# Fitting a minibinder to a charged and aromatic surface of CymR

The site on CymR, a bacterial helix-turn-helix transcriptional regulator, mixes basic side chains with tyrosines, a proline and small hydroxyl-bearing residues. A binder has to cover the rings with nonpolar surface while finding partners for the polar groups that lose contact with water. No affinity is measured here: all structures and outcomes are computed predictions.

Target sequence: MKLSTKGRYGLRAMIELAQSTEEGPITIHSIASRQDIPERYLEQLMAPLRRAGLVKSVRGFQGGYILVKNAEDITAGDIIRALEGPIAPVECVSEVSPEACERSEHCVTRDLWIKMRDSIAEVLDAYSLADLAGKTPRTAAREAFRYKL

Starting sequence of the 73-residue binder: GPEAEALASLSPEDFREFIDALVDSYRELERGGDLEEILDARLSRFGMEPDTYMDIFMAMSKELAERIRRENQ

This is the structural model for those sequences.
């Protein structure tokens, strides 16, 4: 996995939705204007987020986008996987296709990449969208993270 | 940062061509093209990493949109 600008801008768009959902559906225009992102690009970010079940569109005059679940039930990992695909520091240790590499079971560095994959996933899955939007961090995840640091 | 350093490394001619390519990329995006494909096709020749020219495009997107509006008048 390589964290691209797609992941960064998509995460910012989701944070904007979480911070603004108090007011109902948010138009693509409003999100794009607040984040200084071209609307067409924001639409391209929303498509995979919608396919992953993280957002949905609401039609009509007061339509726009809303979160499908509460922000505290969406992790940063959910968002990154929707935008970037499975977490995989190298392809042979992908969360969904760990045996794509013919040498995966005999690769002397595989254990290193598995530990990296699991560490990245642990961090991403420890933070909810609510945490990122400035709400109270998830207590159990923060305690576990603190002990490992 | 990396964006400023990449831009500073371009010759004056390459800089002008790069700006023209950014404008053309924005026009193509408005017509519904895939942004990553558009930028890779138009900007990869300038020796920058994809994340670098994506970040430049995003940082300049408001100015690009305004320039295009003026050119359409």
């Amino acid at each position: 996995m390589k964290l691209s600008t797609k992941g960064r801008y998509g995460l910012r768009a989701m944070i904007e939705l979480a911070q603004s959902t108090e007011e109902g559906p948010i138009t693509i225009h409003s999100i794009a204007s607040r984040q200084d992102i071209p609307e067409r690009y924001l639409e391209q970010l929303m498509a995979p987020l919608r396919r992953a079940g993280l957002v949905k569109s609401v039609r009509g005059f007061q339509g726009g986008y809303i979160l499908v679940k509460n922000a505290e039930d969406i992790t940063a990992g959910d968002i990154i996987r929707a935008l970037e695909g499975p977490i995989a520091p190298v392809e042979c240790v992908s969360e969904v296709s760990p045996e794509a590499c013919e040498r995966s079971e005999h690769c002397v560095t595989r254990d290193l990449w598995i530990k990296m994959r699991d560490s990245i996933a642990e961090v991403l899955d420890a933070y909810s969208l609510a945490d990122l939007a400035g709400k109270t961090p998830r207590t159990a995840a923060r305690e576990a993270f603190r002990y490992k640091l | 940062g990396p964006e400023a350093e990449a831009l500073a490394s371009l010759s004056p001619e390459d800089f002008r061509e790069f700006i023209d390519a950014l404008v053309d990329s924005y026009r193509e995006l408005e017509r519904g093209g895939d942004l990553e494909e558009i930028l890779d096709a138009r900007l990869s020749r300038f020796g920058m990493e994809p994340d670098t020219y994506m970040d430049i495009f995003m940082a300049m997107s408001k100015e690009l949109a305004e320039r295009i509006r003026r050119e359409n008048q």

At the start, binder Y26, L29, M58 and S61 gather around target P38. L29 also touches target R40, while M58 reaches target Y9 and Y41. Binder L35 lies against that same Y41, and the backbones of G33 and L35 hydrogen-bond to target Q44. On the binder's helix 4, D51 and M54 meet target T5, and D55 forms a salt bridge with target R8.

All mutations are in the binder. Each mutant is built on the working design, the best so far, and compared with it.

## 1. L29F and F57Y

L29F with F57Y is expected to reduce affinity. In the starting design, L29 on helix 2 rests against target P38 and R40, and F57 on helix 4 only grazes that proline. The mutant cannot be placed reliably, so its contacts are unknown. A rigid ring at 29 may crowd the interface, or the new hydroxyl at 57 may lack a partner. Neither is kept.

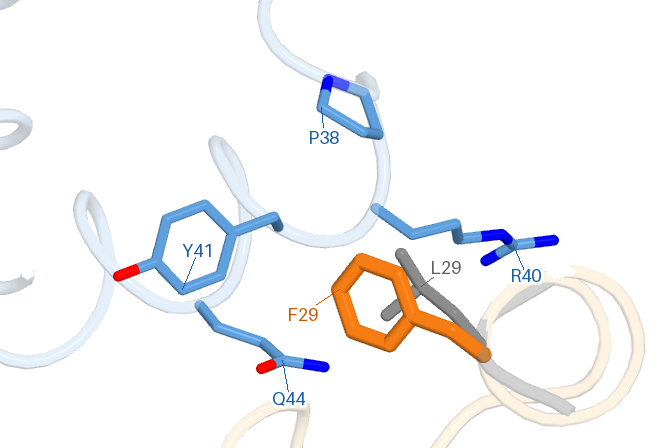
L29F, overlaid on the earlier pose near target P38, R40, Y41 and Q44, with the old side chain gray, the new one orange and target residues blue. Each close-up shows one of several predicted models, with close polar atoms joined by dashes; the discussion ignores those that don't recur across predictions.

## 2. E30F

E30F is predicted to be harmful. E30, on helix 2, makes only glancing contact with target R40, yet the model finds no convincing binding mode with phenylalanine there. An acid may suit the arginine's surroundings better than an exposed hydrophobic ring. Glutamate stays.

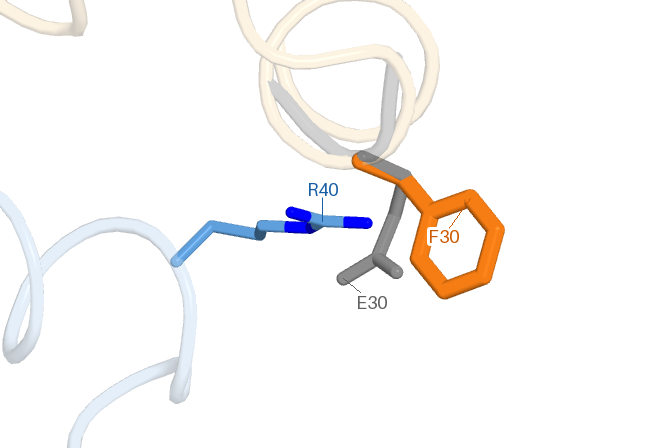
E30F beside target R40, superimposed on the earlier pose.

## 3. D51S

D51S is predicted to be harmless, with about the same affinity. The aspartate sits against target T5, whereas serine gives up that contact and just brushes target R8. A small polar residue seems adequate here in the starting design, but with no gain, D51 remains.

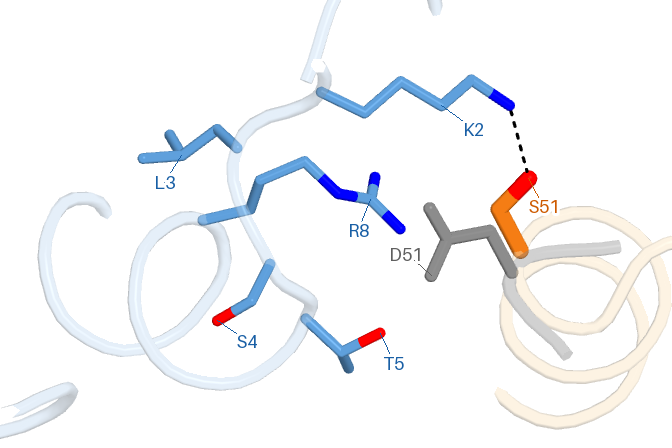
D51S with target K2, L3, S4, T5 and R8.

## 4. M48I and M54L

Together, M48I and M54L are expected to enhance affinity. Loop position 48 has no persistent target contact as either residue, and L54 meets target T5 just as methionine did. The difference appears at binder D51, which now touches target S4 and hydrogen-bonds with T5, involving the backbone on both sides.

Branched side chains are less flexible than methionine and may seat this end of helix 4 more precisely, though the credit cannot be divided between them. Both enter the working design.

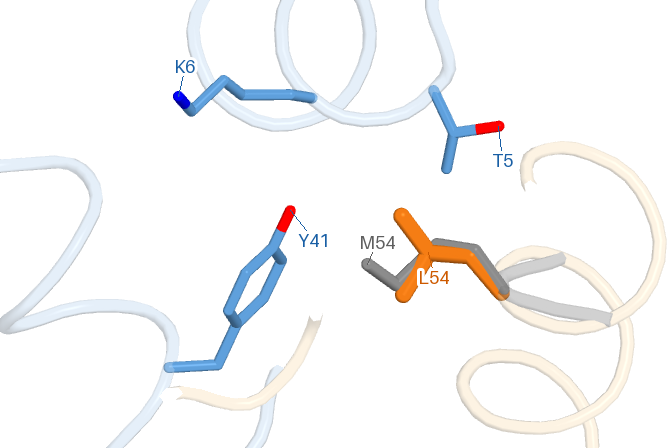
M54L near target T5, K6 and Y41, with the old binder overlaid on the new pose.

## 5. D55F and E63L

The pair D55F and E63L is expected to reduce affinity sharply. D55 hydrogen-bonds to target T5 and pairs with the charge of target R8, while E63, farther along helix 4, has no lasting contact. The mutant's placement is uncertain. Phenylalanine can supply neither polar interaction, making D55F the likelier cause, although it is not tested alone. Both acids stay.

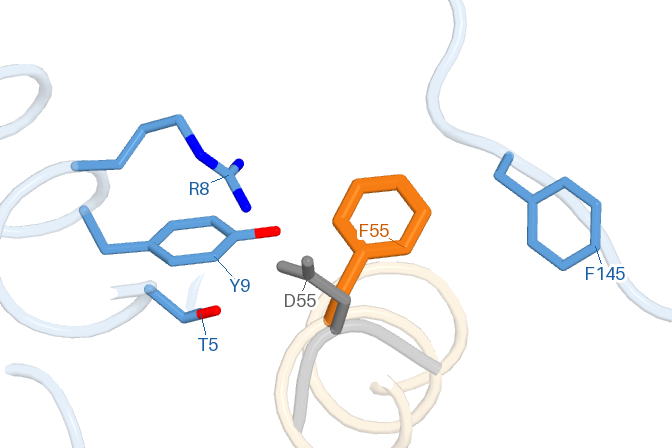
D55F, superimposed on the earlier pose, with target T5, R8, Y9 and F145.

## 6. L7Y and L29I

Combining L7Y and L29I is predicted to be very harmful. L7 on helix 1 makes no regular contact with CymR, and L29 leans on target R40. No dependable complex emerges for the mutant. Isoleucine branches closer to the backbone than leucine and may fit this helical position poorly, but tyrosine at 7 could also disturb the binder's fold. Both are discarded.

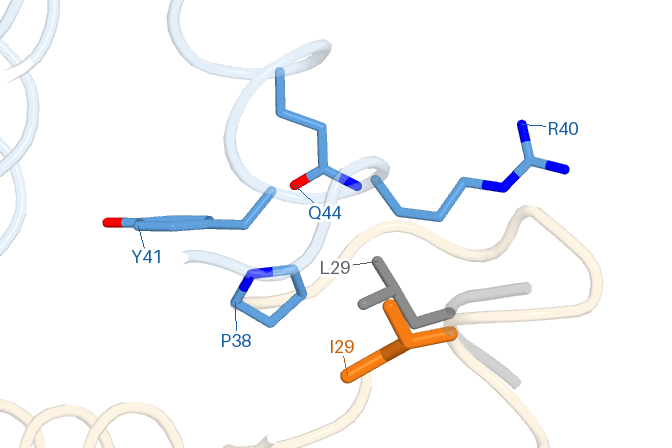
L29I among target P38, R40, Y41 and Q44.

## 7. Y26L and D34Y

A large drop in affinity is expected from Y26L with D34Y. Y26 on helix 2 lies against target P38, while loop residue D34 skims target Q44. The mutant has no well-defined position on the target. Aromatic rings pack well against proline, so leucine may be a poor substitute, though added bulk in the loop could matter too. The working design is unchanged.

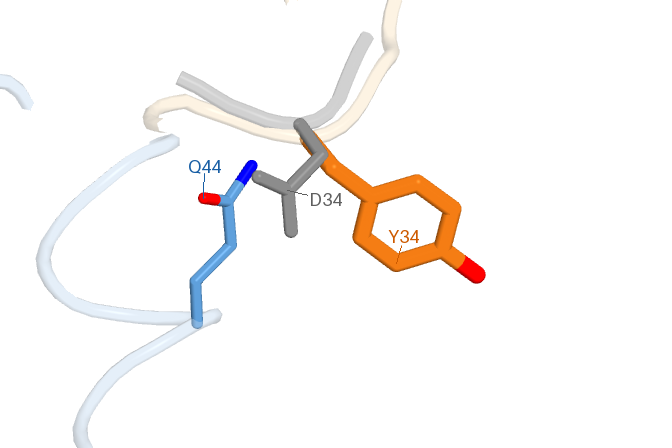
D34Y near target Q44, shown on the earlier pose.

## 8. D34P

D34P is predicted to be helpful. Proline touches target Q44 as lightly as aspartate did, and the new contacts arise nearby. Binder L29 reaches target Y41, and binder E36 gains a hydrogen bond to that tyrosine and a salt bridge with target K6.

Proline restricts backbone rotation, so it plausibly holds the entry to helix 3 in a shape that presents E36 to its partners. P34 joins the working design.

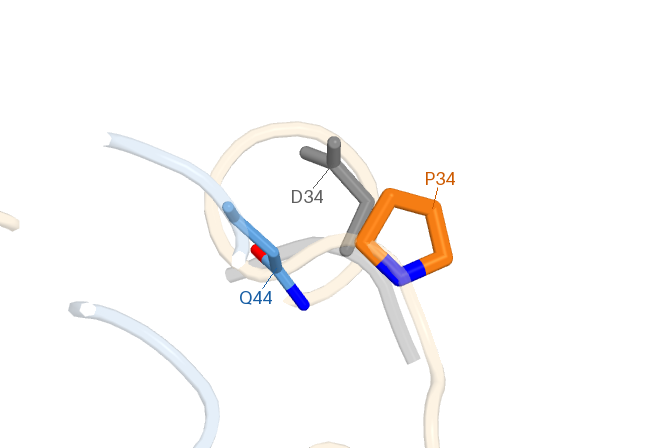
D34P next to target Q44.

## 9. T52I and I68V

T52I plus I68V is expected to reduce affinity. Neither helix 4 position has sustained contact with the target, before or after. Elsewhere, binder E36 gains packing on target Y41 and binder D55 gains a hydrogen bond to target Y9, but the E36 salt bridge to target K6 disappears. That exchange may be unfavorable, and the pair is dropped.

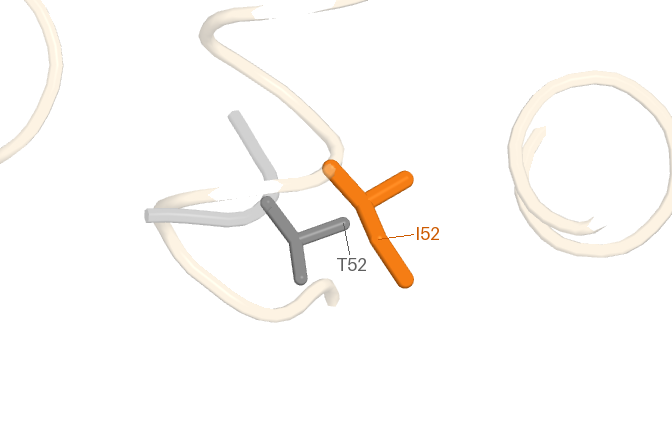
T52I, with no target residue close enough to draw.

## 10. T52I

On its own, T52I is also predicted to be harmful. Position 52 still makes no steady target contact. The same gains at binder E36 and D55 recur, the salt bridge to target K6 breaks again, and binder D51 loses touch with target S4. This mutation therefore suffices for a predicted loss without I68V, perhaps by subtly repositioning helix 4. T52 stays.

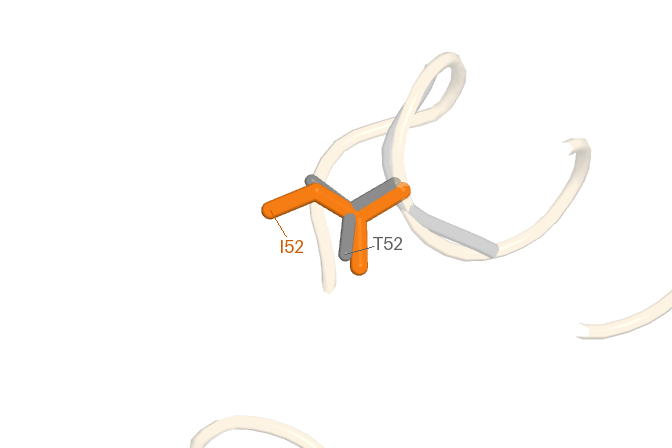
The single mutation T52I, with no target residue within drawing range.

## 11. L29F and L54Y

L29F paired with L54Y is expected to reduce affinity greatly. In the working design, L29 fits against target P38, R40 and Y41, and L54 against target T5. With rings at both positions, the model cannot settle on a pose. Crowding is a reasonable explanation, but L29F again has a companion, so blame remains shared. Both leucines are retained.

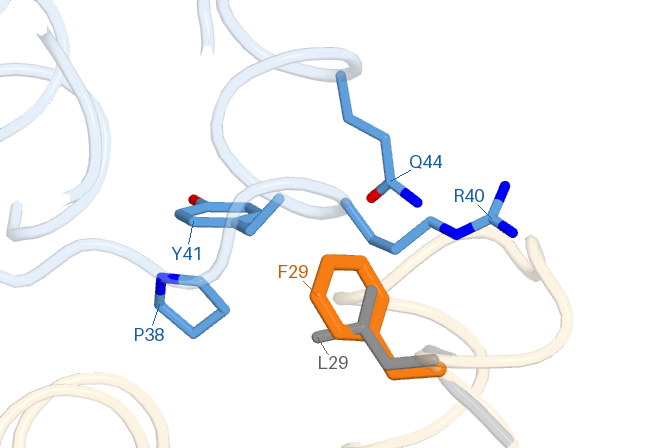
L29F laid over the earlier pose, with target P38, R40, Y41 and Q44.

## 12. A4F and L54I

The mutant carrying A4F and L54I is predicted to be very harmful. Position 4 on helix 1 stays out of regular contact, and I54 still meets target T5. New contacts form from binder E36 to target T5, F57 to target P38, and K62 to the backbone of target S33.

However, binder L35 loses its backbone hydrogen bond to target Q44, and E36 loses its polar links to target K6 and Y41. Those lost interactions appear to matter more than their replacements. Neither mutation is kept.

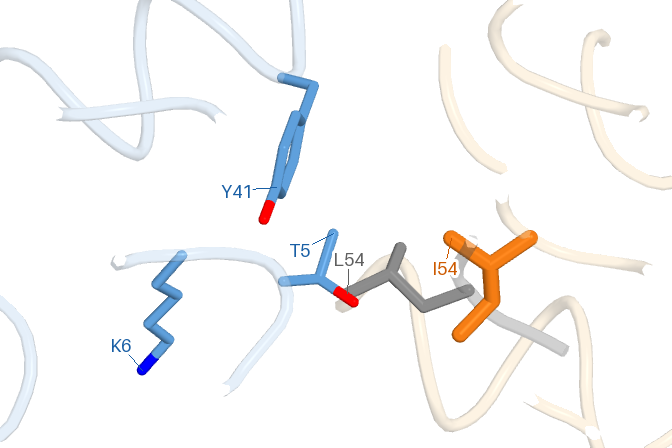
L54I with target T5, K6 and Y41.

## 13. E3R and L54W

E3R with L54W is expected to reduce affinity. Arginine on helix 1 loses the contact that E3 made with target Y147. Tryptophan reaches target Y41 as well as T5, but the binder shifts, and its D51 loses packing on target S4 and the backbone-mediated hydrogen bonds with T5. The large ring may gain surface at the cost of alignment, although E3R could contribute. Both are set aside.

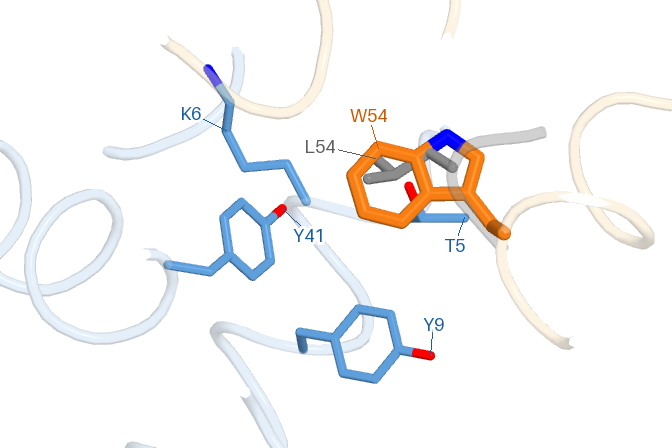
L54W among target T5, K6, Y9 and Y41.

## 14. G32Q and M60W

G32Q and M60W together are predicted to be strongly harmful. Loop residue G32 lightly touches target Q44, and M60 on helix 4 contacts the target's terminal L149. The mutant yields no trustworthy arrangement. The loop may need glycine's backbone freedom, or tryptophan may be too large for its space. G32 and M60 remain.

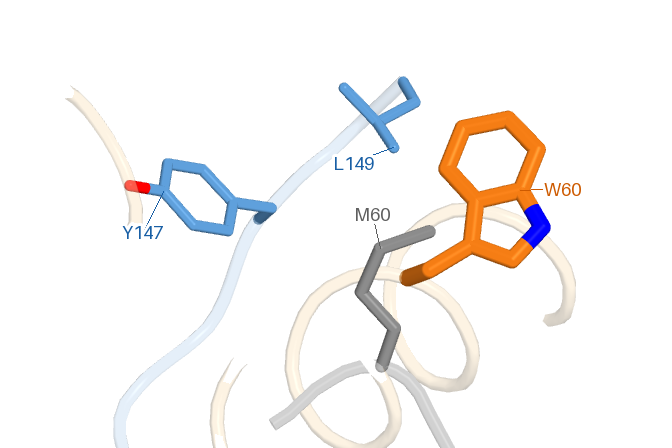
M60W near target Y147 and L149, overlaid on the earlier pose.

## 15. E30D and Y53V

E30D combined with Y53V is expected to enhance affinity. D30 keeps both the negative charge and the backbone hydrogen bond to target R40 that E30 has in the working design. Position 53 on helix 4 has no stable target contact as either residue, but its neighbor L54 now also reaches target K6.

A smaller residue at 53 may let the helix settle closer, though the shorter acid could be responsible instead. Both are carried forward.

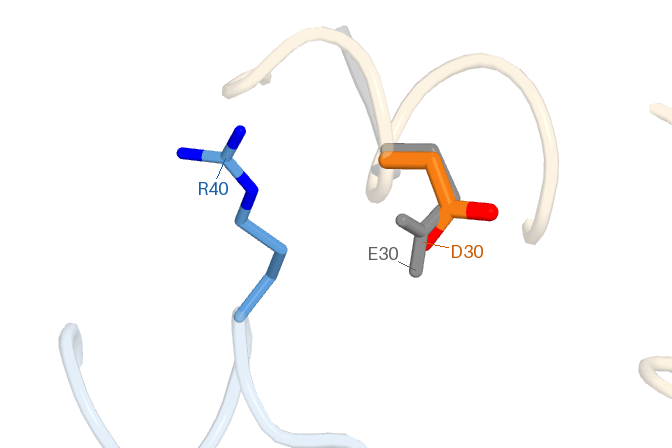
E30D beside target R40.

## 16. D51Y

D51Y is predicted to be severely harmful. D51 nestles against target S4 and T5, hydrogen-bonding with the threonine through side-chain and backbone groups. With tyrosine, the binding mode becomes unresolved. Since serine was tolerated in the starting design, excess size is a likelier explanation than lost charge alone. Aspartate stays.

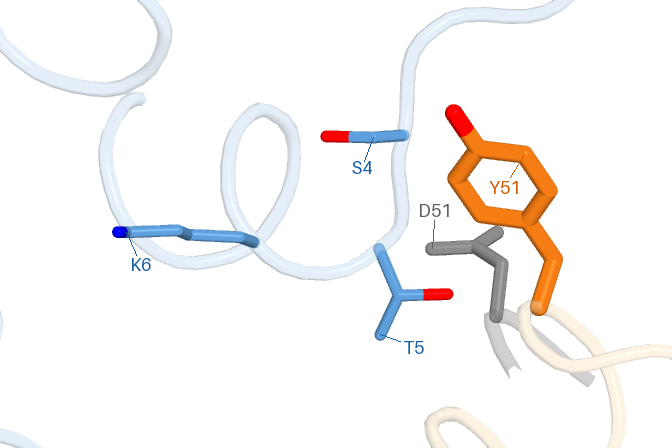
D51Y on the earlier pose, with target S4, T5 and K6.

## 17. D51M and D55T

Affinity is expected to fall steeply with D51M and D55T. These replace the acid that hydrogen-bonds to target T5 and the acid that pairs with target R8, and no credible pose results. Methionine is long and nonpolar, and threonine cannot form a salt bridge, so either could undermine this polar patch. Neither is adopted.

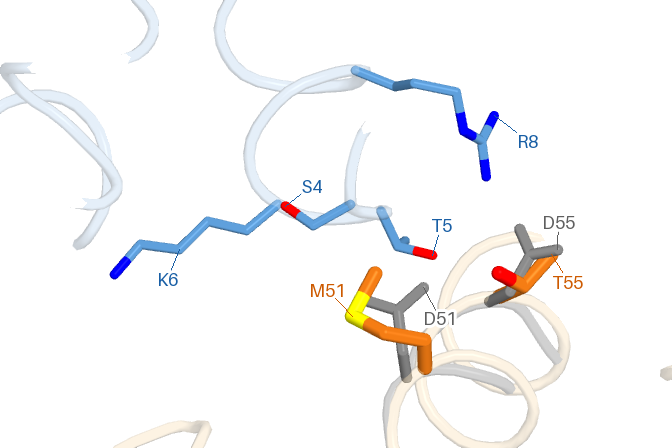
D51M and D55T, superimposed on the earlier pose, with target S4, T5, K6 and R8.

## 18. A59V and K62L

A59V with K62L is predicted to be highly harmful. On helix 4, A59 just reaches target Y9, and K62 forms a salt bridge with target D36. The mutant cannot be positioned with confidence. Leucine would leave that target acid without its partner, while valine adds bulk near the tyrosine and favors helices less than alanine does. Both are dropped.

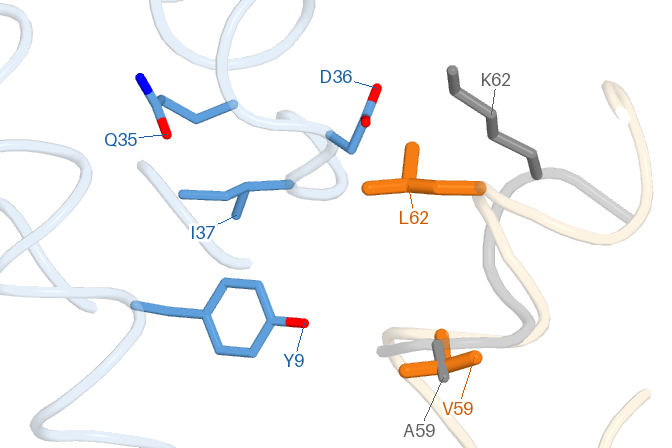
K62L and A59V, shown on the earlier pose, with target Y9, Q35, D36 and I37.

## The final design and what CymR asks of a binder

The best design is mutant 15, which carries E30D, D34P, M48I, Y53V and M54L. It is predicted to bind far better than the start, with a confidently modelled interface.

Final sequence: GPEAEALASLSPEDFREFIDALVDSYRELDRGGPLEEILDARLSRFGIEPDTVLDIFMAMSKELAERIRRENQ

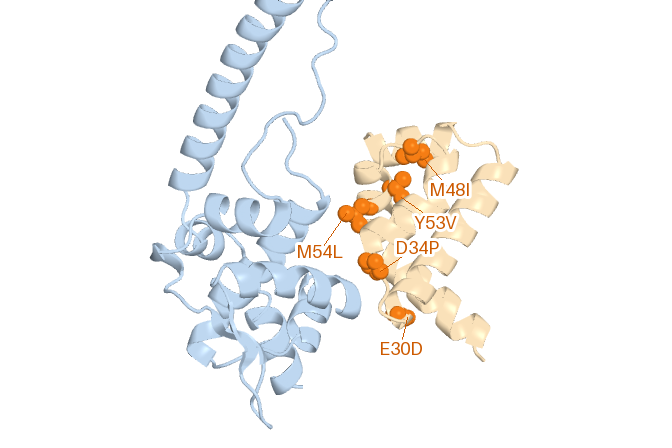
The final complex, with the target pale blue, the binder pale orange and side chains that differ from the start as orange spheres.

The predictions favor a closely fitted, largely nonpolar center around target P38 and Y41. The binder supplies aromatic Y26, leucines at 29 and 35, small S61, and a flexible M58 that also reaches target Y9 and I37. Leucine is the favored residue at 54, against target T5 and K6. Aromatic or isoleucine replacements at 29 and 54 all fare worse, though always alongside another mutation.

Around that center, the predictions favor matched polar groups: binder E36 for target K6 and Y41, D55 for target R8, and K62 for target D36. Position 51 suits a small polar residue, with aspartate hydrogen-bonding to target T5. The binder's backbone matters too, meeting target R40 at acidic position 30 and target Q44 at 33 and 35, with proline preferred at 34.

The models argue against bulky rings at 30 and 51, isoleucine at 52, and mutants that strip the charge from 55 or 62. They also caution against accepting new contacts at the expense of the polar links made by binder E36 and D51.